Mutations in a nanobody designed against a bacterial InsH domain protein

The target is a bacterial transposase InsH N-terminal domain-containing protein.

Target sequence: MRGSKNRQSAMFYAIRTEHFVPADHPLRPIKKMVDAELARLNDRFNAAYSNIGRPSVPPEHLIKATLLQALYSIRSERKLCEDIAADMRLRWFLDMKPDDPVFDHSTFTKNRDRFHEHGLM

Starting nanobody, numbered sequentially along the chain: QVQLQESGGGLVQAGSSLRLACAATGSIDSNSDLGWYRQAPGKQRGMVAIIMSNGDTIYADSVKGRFTISRDNAKNTVYLQMNSLKPEDTATYYCHASSETLRRNVLELYHYWGQGTQVTVSS

Computed backbone of the complex, before any changes:
Amino acid sequence: MRGSKNRQSAMFYAIRTEHFVPADHPLRPIKKMVDAELARLNDRFNAAYSNIGRPSVPPEHLIKATLLQALYSIRSERKLCEDIAADMRLRWFLDMKPDDPVFDHSTFTKNRDRFHEHGLM
Amino acid sequence: QVQLQESGGGLVQAGSSLRLACAATGSIDSNSDLGWYRQAPGKQRGMVAIIMSNGDTIYADSVKGRFTISRDNAKNTVYLQMNSLKPEDTATYYCHASSETLRRNVLELYHYWGQGTQVTVSS
Repeated sequence: MRGSKNRQSAMFYAIRTEHFVPADHPLRPIKKMVDAELARLNDRFNAAYSNIGRPSVPPEHLIKATLLQALYSIRSERKLCEDIAADMRLRWFLDMKPDDPVFDHSTFTKNRDRFHEHGLM
Repeated sequence: QVQLQESGGGLVQAGSSLRLACAATGSIDSNSDLGWYRQAPGKQRGMVAIIMSNGDTIYADSVKGRFTISRDNAKNTVYLQMNSLKPEDTATYYCHASSETLRRNVLELYHYWGQGTQVTVSS
């Protein structure tokens, strides 16, 4: 089940990258709220992608990265991907390991457009 | 405004050591995180080592035990001591500084990169 594996992965990522995030950081309550909403929407994501195949950028990453772009007023998807690559606070928010590859900006844009086309955002 | 300049790269044989240095011009306050990243041709830039403002360090698994990051705040310099070098360590090494601020409830990220220094490890 996705839930049990995701919980273990989230704990691992939080231990490594969480050191960069102060206890009073504004992203902490935001992450808690967003993660709760994504868990609630899990069945809807699975249903939407069952007919068209798994996307190259997970819907959780699309939503959270788009939110980061808005919160930090990041000018472009290219800069967003570059910032995620080098910022452990952003990687913590996305539940990414410090050494995970970051999706390409053009792939991000394509996946976001496809996500919009299927009414998920 | 911060500008970063790397030095210490070069061509060495496997098993050798190198010490990279990154000098900053401008104001790097003690609250900034400093790090080293590397990029081989055809690969994404990847984290090598980070030293946080509180002195804590994190290393990529591939360099742990061989590389040591340190900072000298008086000289505005971060170092990477690279021991037991392998051909797989061949890359352009980039110095990086990051900080963020909260102004008027708006989060701002600052990322600064050096120009890079080449490290080539021959077998």

All gains and losses in binding described here, like the structures behind them, come from computation and not from experiment.

Candidate 1 changes L to F at position 109, in the binder's CDR3, where leucine packs against target Y72 and L90. It is predicted to bind far worse than the starting design, which remains the parent. No reliable bound arrangement emerges, but a rigid aromatic ring may be too bulky for the space beside Y72.

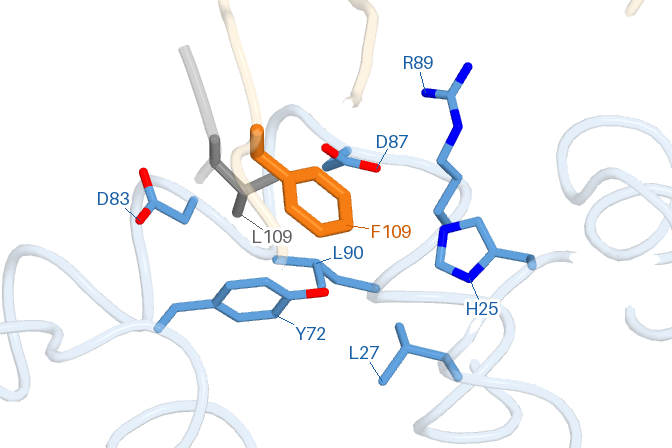
L to F at position 109, with the old side chain in gray, the new one in orange and target residues, including Y72 and L90, in blue. Only one of the repeated predictions is pictured each time, with dashes for its possible hydrogen bonds; the description keeps to bonds found in a majority of the models.

Candidate 2 changes I to V at position 50, a CDR2 residue lying against target F20 and M88. It ranks about level with the parent and is not kept. Valine, one carbon smaller, retains F20 but loses M88, suggesting that the M88 contact adds little.

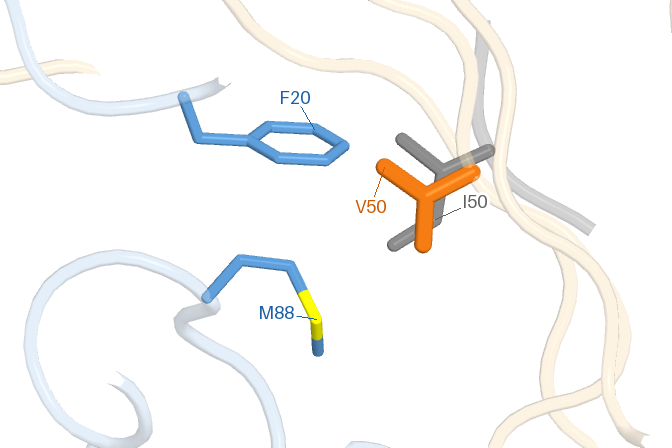
I to V at position 50, beside target F20 and M88.

Candidate 3 changes E to M at position 108, where the CDR3 glutamate only grazes target Y72. It is far inferior by the score and cannot be placed on the target with confidence. So slight a contact does not explain the loss.

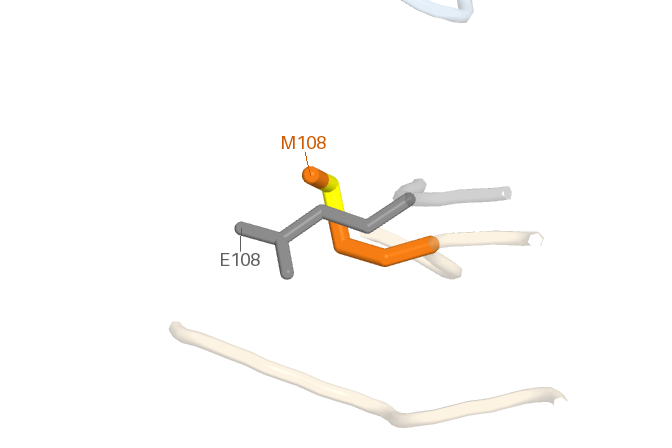
E to M at position 108, overlaid on the parent's pose, with no target residue near enough to draw.

Candidate 4 combines D to Y at position 56, E to D at position 100 and R to N at position 104. In the parent, D56 of CDR2 brushes target H19, while R104 of CDR3 has no lasting target contact. Binder E100 hydrogen bonds to target H25 and Y72 and forms a salt bridge with R89. The candidate is predicted to bind better and becomes the parent, carrying all three mutations forward.

The new Y56 rests against target H19 and F20. D100 keeps the glutamate's polar bonds and adds packing against Y72, and neighbouring binder S99 gains a backbone hydrogen bond to target R89. N104 still makes no steady contact. The tyrosine may help by covering two target rings, and the shorter acid by drawing CDR3 closer, but their contributions cannot be separated here.

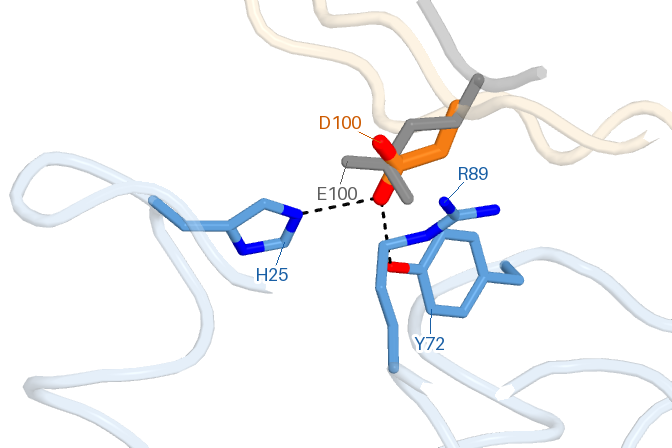
E to D at position 100, among target H25, Y72 and R89.

Candidate 5 carries Y to P at position 56, D to S at position 100 and L to V at position 109. The parent's Y56 covers target H19 and F20, its D100 bonds to H25, Y72 and R89, and its L109 now meets Y72 and D83. This candidate ranks far lower, and no dependable complex is modelled. Loss of the ring, the negative charge or the leucine's reach could each contribute.

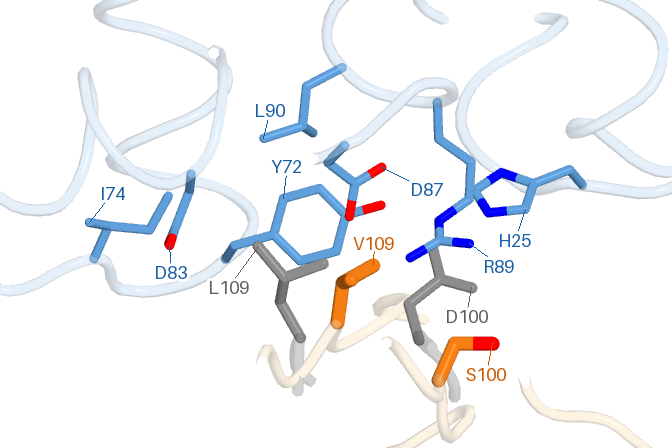
L to V at position 109 and D to S at position 100, overlaid on the parent's pose near target H25, Y72, D83 and R89.

Candidate 6 changes only Y to N at position 56, replacing the ring that lies on target H19 and F20. It is a much poorer predicted binder. The asparagine holds no steady target contact, which suggests that this parent depends on the tyrosine's packing to secure CDR2.

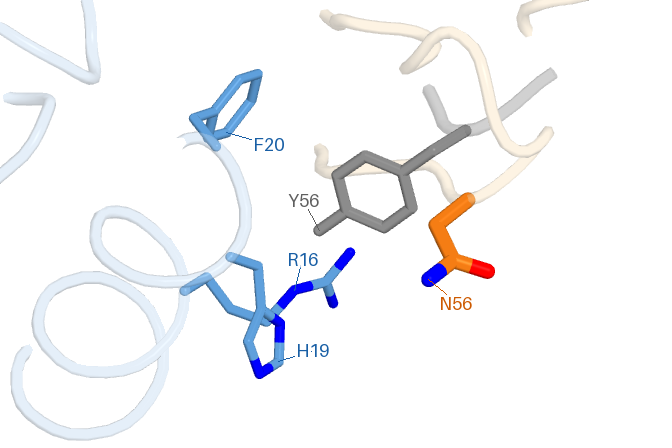
Y to N at position 56, near target R16, H19 and F20.

Candidate 7 combines Y to E at position 56, S to R at position 99 and L to V at position 109. Binder Y56 contacts target H19 and F20, S99 makes the backbone hydrogen bond to R89, and L109 contacts Y72 and D83. Predicted binding is far worse, and the binder's placement is uncertain. An arginine near target R89 may be repelled, although the other two mutations could also remove useful packing.

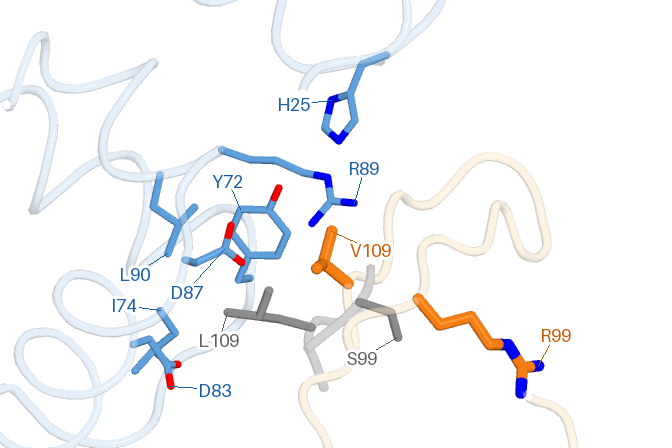
L to V at position 109 and S to R at position 99, with target residues including Y72, D83 and R89.

Candidate 8 changes L to R at position 109, where leucine sits against target Y72 and D83. By the score it is far inferior, with no convincing bound structure. The nearby acidic D83 might seem to invite a positive charge, but this result and the earlier phenylalanine suggest a site suited to a medium-sized aliphatic side chain.

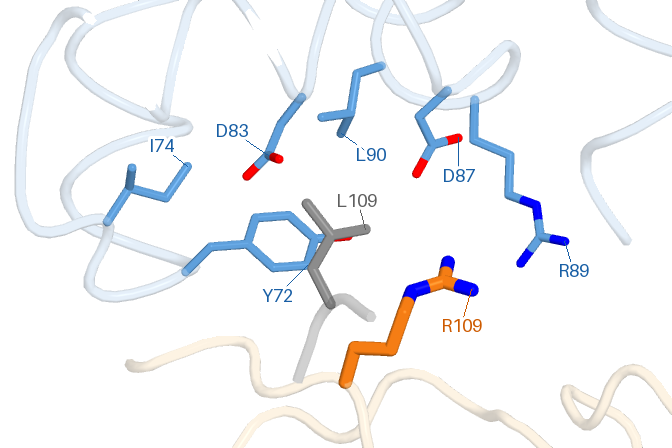
L to R at position 109, near target Y72, D83, D87 and R89.

Candidate 9 changes E to L at position 108, which has only marginal contact with target Y72. It ranks far below the parent and yields no trustworthy pose. Since methionine fared similarly, the glutamate may support the shape of CDR3 or favor a water-facing orientation, though the contacts establish neither.

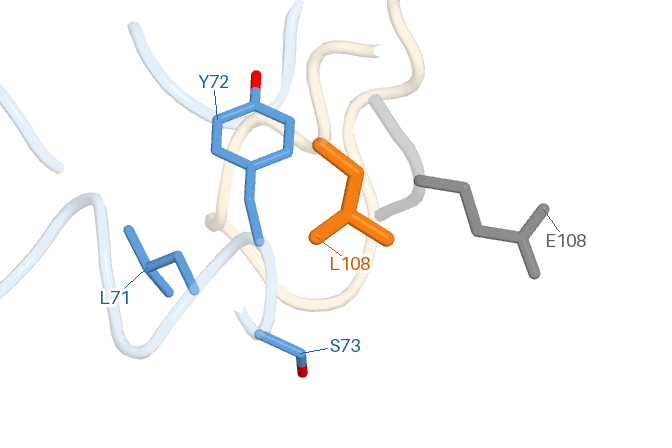
E to L at position 108, overlaid on the parent's pose beside target L71, Y72 and S73.

Candidate 10 carries M to L at position 52, D to W at position 100 and L to W at position 107. Binder M52 lies against target H19 and F20, D100 bonds to H25, Y72 and R89, and L107 touches P26 and Y72. The candidate is predicted to bind far worse, and its docking is unresolved. Two tryptophans may crowd the region around Y72 while the salt bridge is forfeited, and the CDR2 mutation may add to the damage.

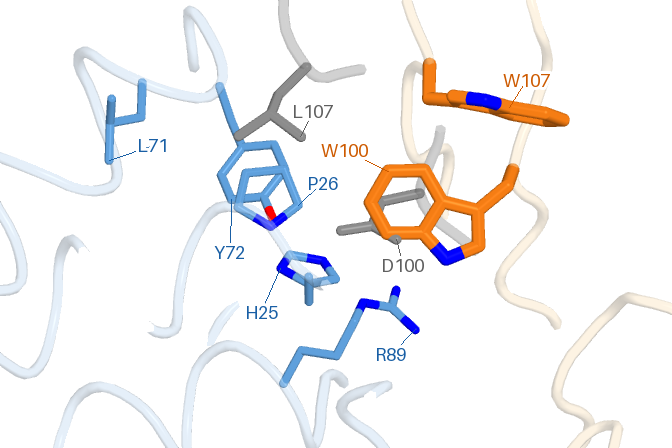
L to W at position 107 and D to W at position 100, overlaid on the parent's pose near target H25, P26, Y72 and R89.

Candidate 11 changes M to N at position 52, where the CDR2 methionine leans on target H19 and F20. It is superior by the score and becomes the parent. N52 keeps the F20 contact and hydrogen bonds to the backbone of H19. Elsewhere, binder Y56 gains packing against target R16, while framework Q44 loses its hydrogen bond to the backbone of target V102. A short amide making a directional bond probably locates CDR2 more precisely than a flexible methionine does.

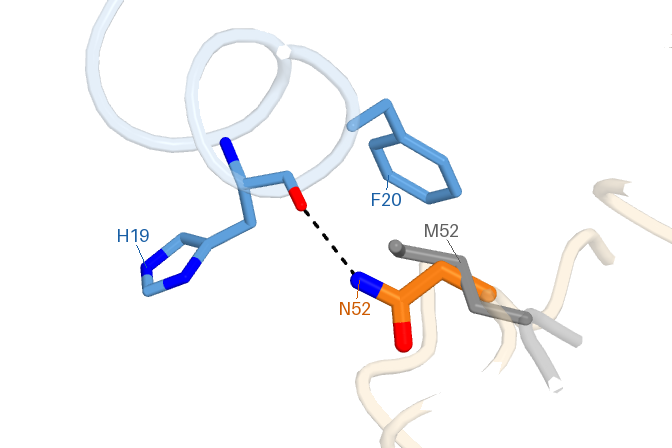
M to N at position 52, beside target H19 and F20.

Candidate 12 combines N to L at position 52, Y to N at position 59 and L to G at position 107. The parent's N52 engages target H19 and F20, its Y59 skims R16, and its L107 now packs against L27 and Y72. The result is a far poorer predicted binder with no well-defined complex. Leucine cannot supply the side-chain hydrogen bond, and glycine removes a hydrophobic side chain and may loosen CDR3, so several causes are plausible.

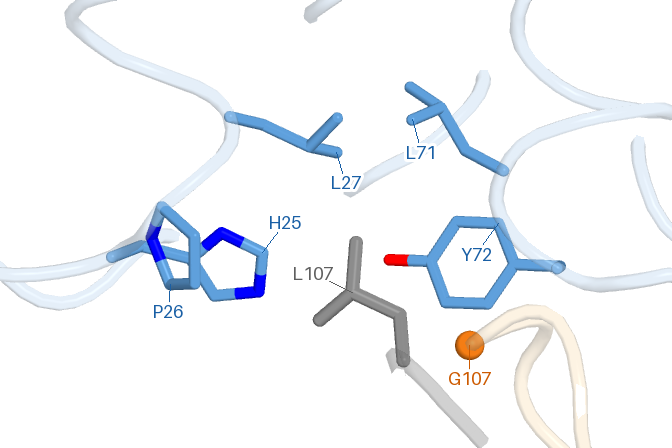
L to G at position 107, overlaid on the parent's pose near target P26, L27 and Y72.

Candidate 13 makes Y to N at position 56 in the present parent, whose tyrosine contacts target R16, H19 and F20. Predicted binding is essentially unchanged, and the parent keeps Y56. The asparagine packs against H19 alone. The same mutation was very costly alongside M52, so the hydrogen bond from N52 may steady CDR2 enough to make the ring dispensable.

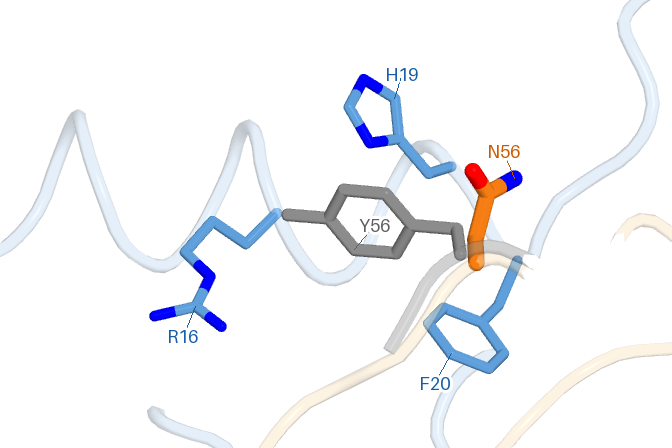
Y to N at position 56, with target R16, H19 and F20.

Candidate 14 carries I to L at position 51, N to S at position 52 and L to Y at position 102. Binder I51 and L102 lightly touch target F20 and P26, respectively, while N52 bonds to the H19 backbone. It ranks much lower and finds no reliable position on the target. Serine may be too short to keep that bond, but its effect is not isolated.

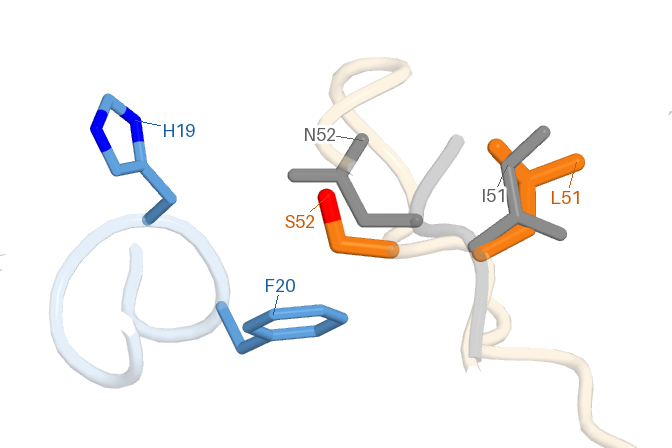
N to S at position 52 and I to L at position 51, overlaid on the parent's pose beside target H19 and F20.

Candidate 15 changes only N to L at position 52, replacing the amide that bonds to target H19 and rests on F20. It is predicted to bind far worse, with no credible pose. Leucine is similar in size but nonpolar, which points to the lost hydrogen bond. Methionine also lacks that bond yet supported a complex, so leucine's branched shape may fit poorly as well.

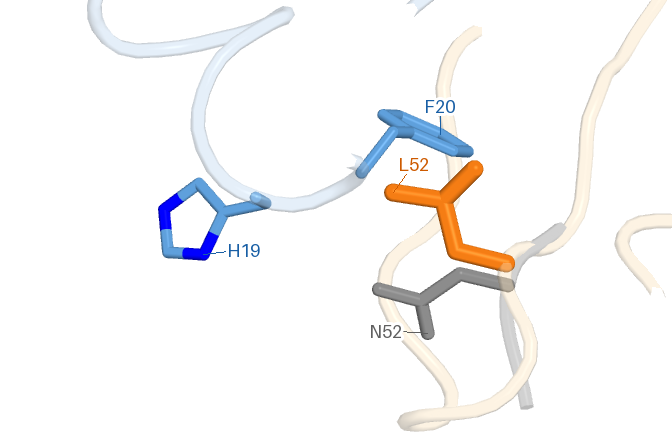
N to L at position 52, overlaid on the parent's pose next to target H19 and F20.

Candidate 16 combines Y to D at position 59, D to W at position 100 and L to W at position 102. Binder Y59 and L102 just reach target R16 and P26, respectively, and D100 bonds to H25, Y72 and R89. The candidate is far inferior by the score.

W100 packs against target P22, H25, P26 and R89, W102 settles on P26, and D59 still scarcely meets R16. Binder I58 gains target T17, while Y56 loses R16. The aspartate's hydrogen bonds and salt bridge are gone, as is the bond from binder S99 to R89. Added packing apparently cannot replace this polar network, although all three mutations may share responsibility.

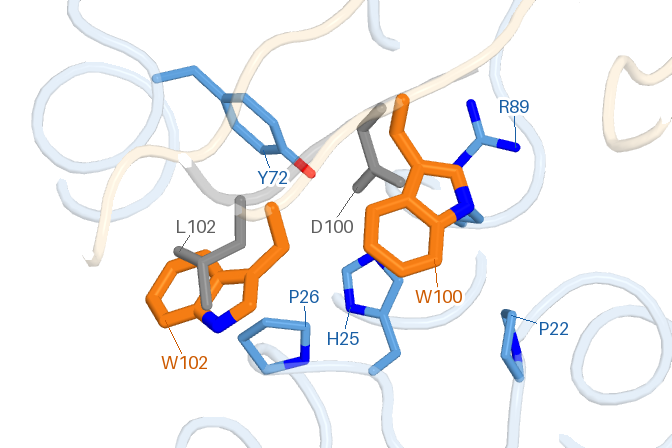
D to W at position 100 and L to W at position 102, with target P22, H25, P26, Y72 and R89.

Candidate 17 carries N to H at position 52, S to Y at position 98 and L to V at position 107. Binder N52 engages target H19 and F20, S98 sits at the fringe of A86, D87 and R89, and L107 meets L27 and Y72. It is a much poorer predicted binder whose bound structure is uncertain. The larger residues may crowd the interface, and valine may fall short of the leucine's partners.

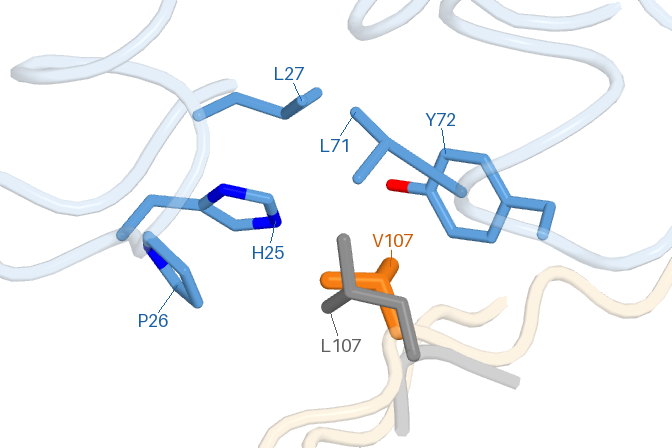
L to V at position 107, overlaid on the parent's pose near target P26, L27 and Y72.

Candidate 18 changes I to V at position 58, a CDR2 residue packed against target R16, F20 and P98. It ranks about the same, and the parent is retained. Valine keeps F20 and P98, but both it and binder Y56 lose their packing against R16, while framework M47 gains target D99. The R16 contacts therefore seem minor, or are offset by the new one.

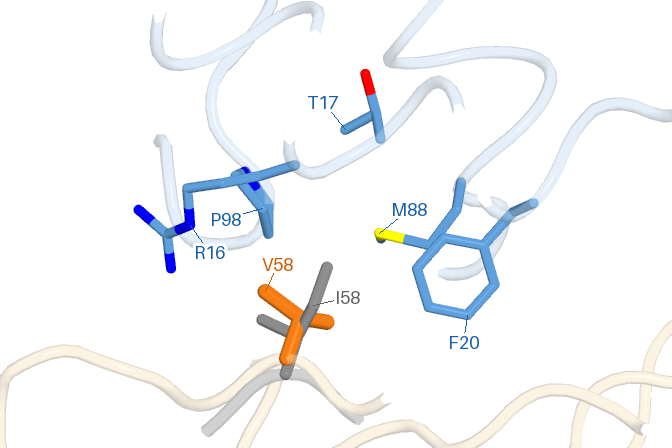
I to V at position 58, with target residues including R16, F20 and P98.

The best design overall is candidate 11, which ranks far higher than the start and has a moderately confident predicted interface. It carries M to N at position 52, D to Y at position 56, E to D at position 100 and R to N at position 104.

Final nanobody: QVQLQESGGGLVQAGSSLRLACAATGSIDSNSDLGWYRQAPGKQRGMVAIINSNGYTIYADSVKGRFTISRDNAKNTVYLQMNSLKPEDTATYYCHASSDTLRNNVLELYHYWGQGTQVTVSS

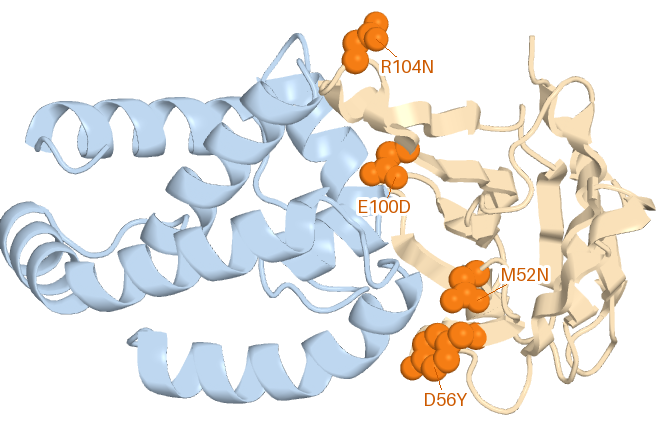
The whole final complex, with the target in pale blue, the binder in pale orange and the side chains that differ from the start as orange spheres.

The predictions favor a binder that holds two patches of this target. At target H19 and F20, they prefer asparagine at binder position 52, bonded to the target backbone and surrounded by hydrophobic packing. Isoleucine or valine serves at position 50 or 58, and tyrosine at 56 matters greatly alongside M52 but little alongside N52. At target H25, Y72 and R89, they favor an acid at binder position 100, aspartate in the best design, with leucines at 107 and 109 against Y72. Binder D33 also pairs with target R89, and binder Y37, H96, H111 and W113 gather around target A86, although these positions are untested.

The predictions disfavor leucine at binder position 52, phenylalanine or arginine at 109, and methionine or leucine in place of E108, despite that residue's slight contact. Removing the acid at 100 or replacing L107 also looks unfavorable, though that evidence comes only from combined mutations.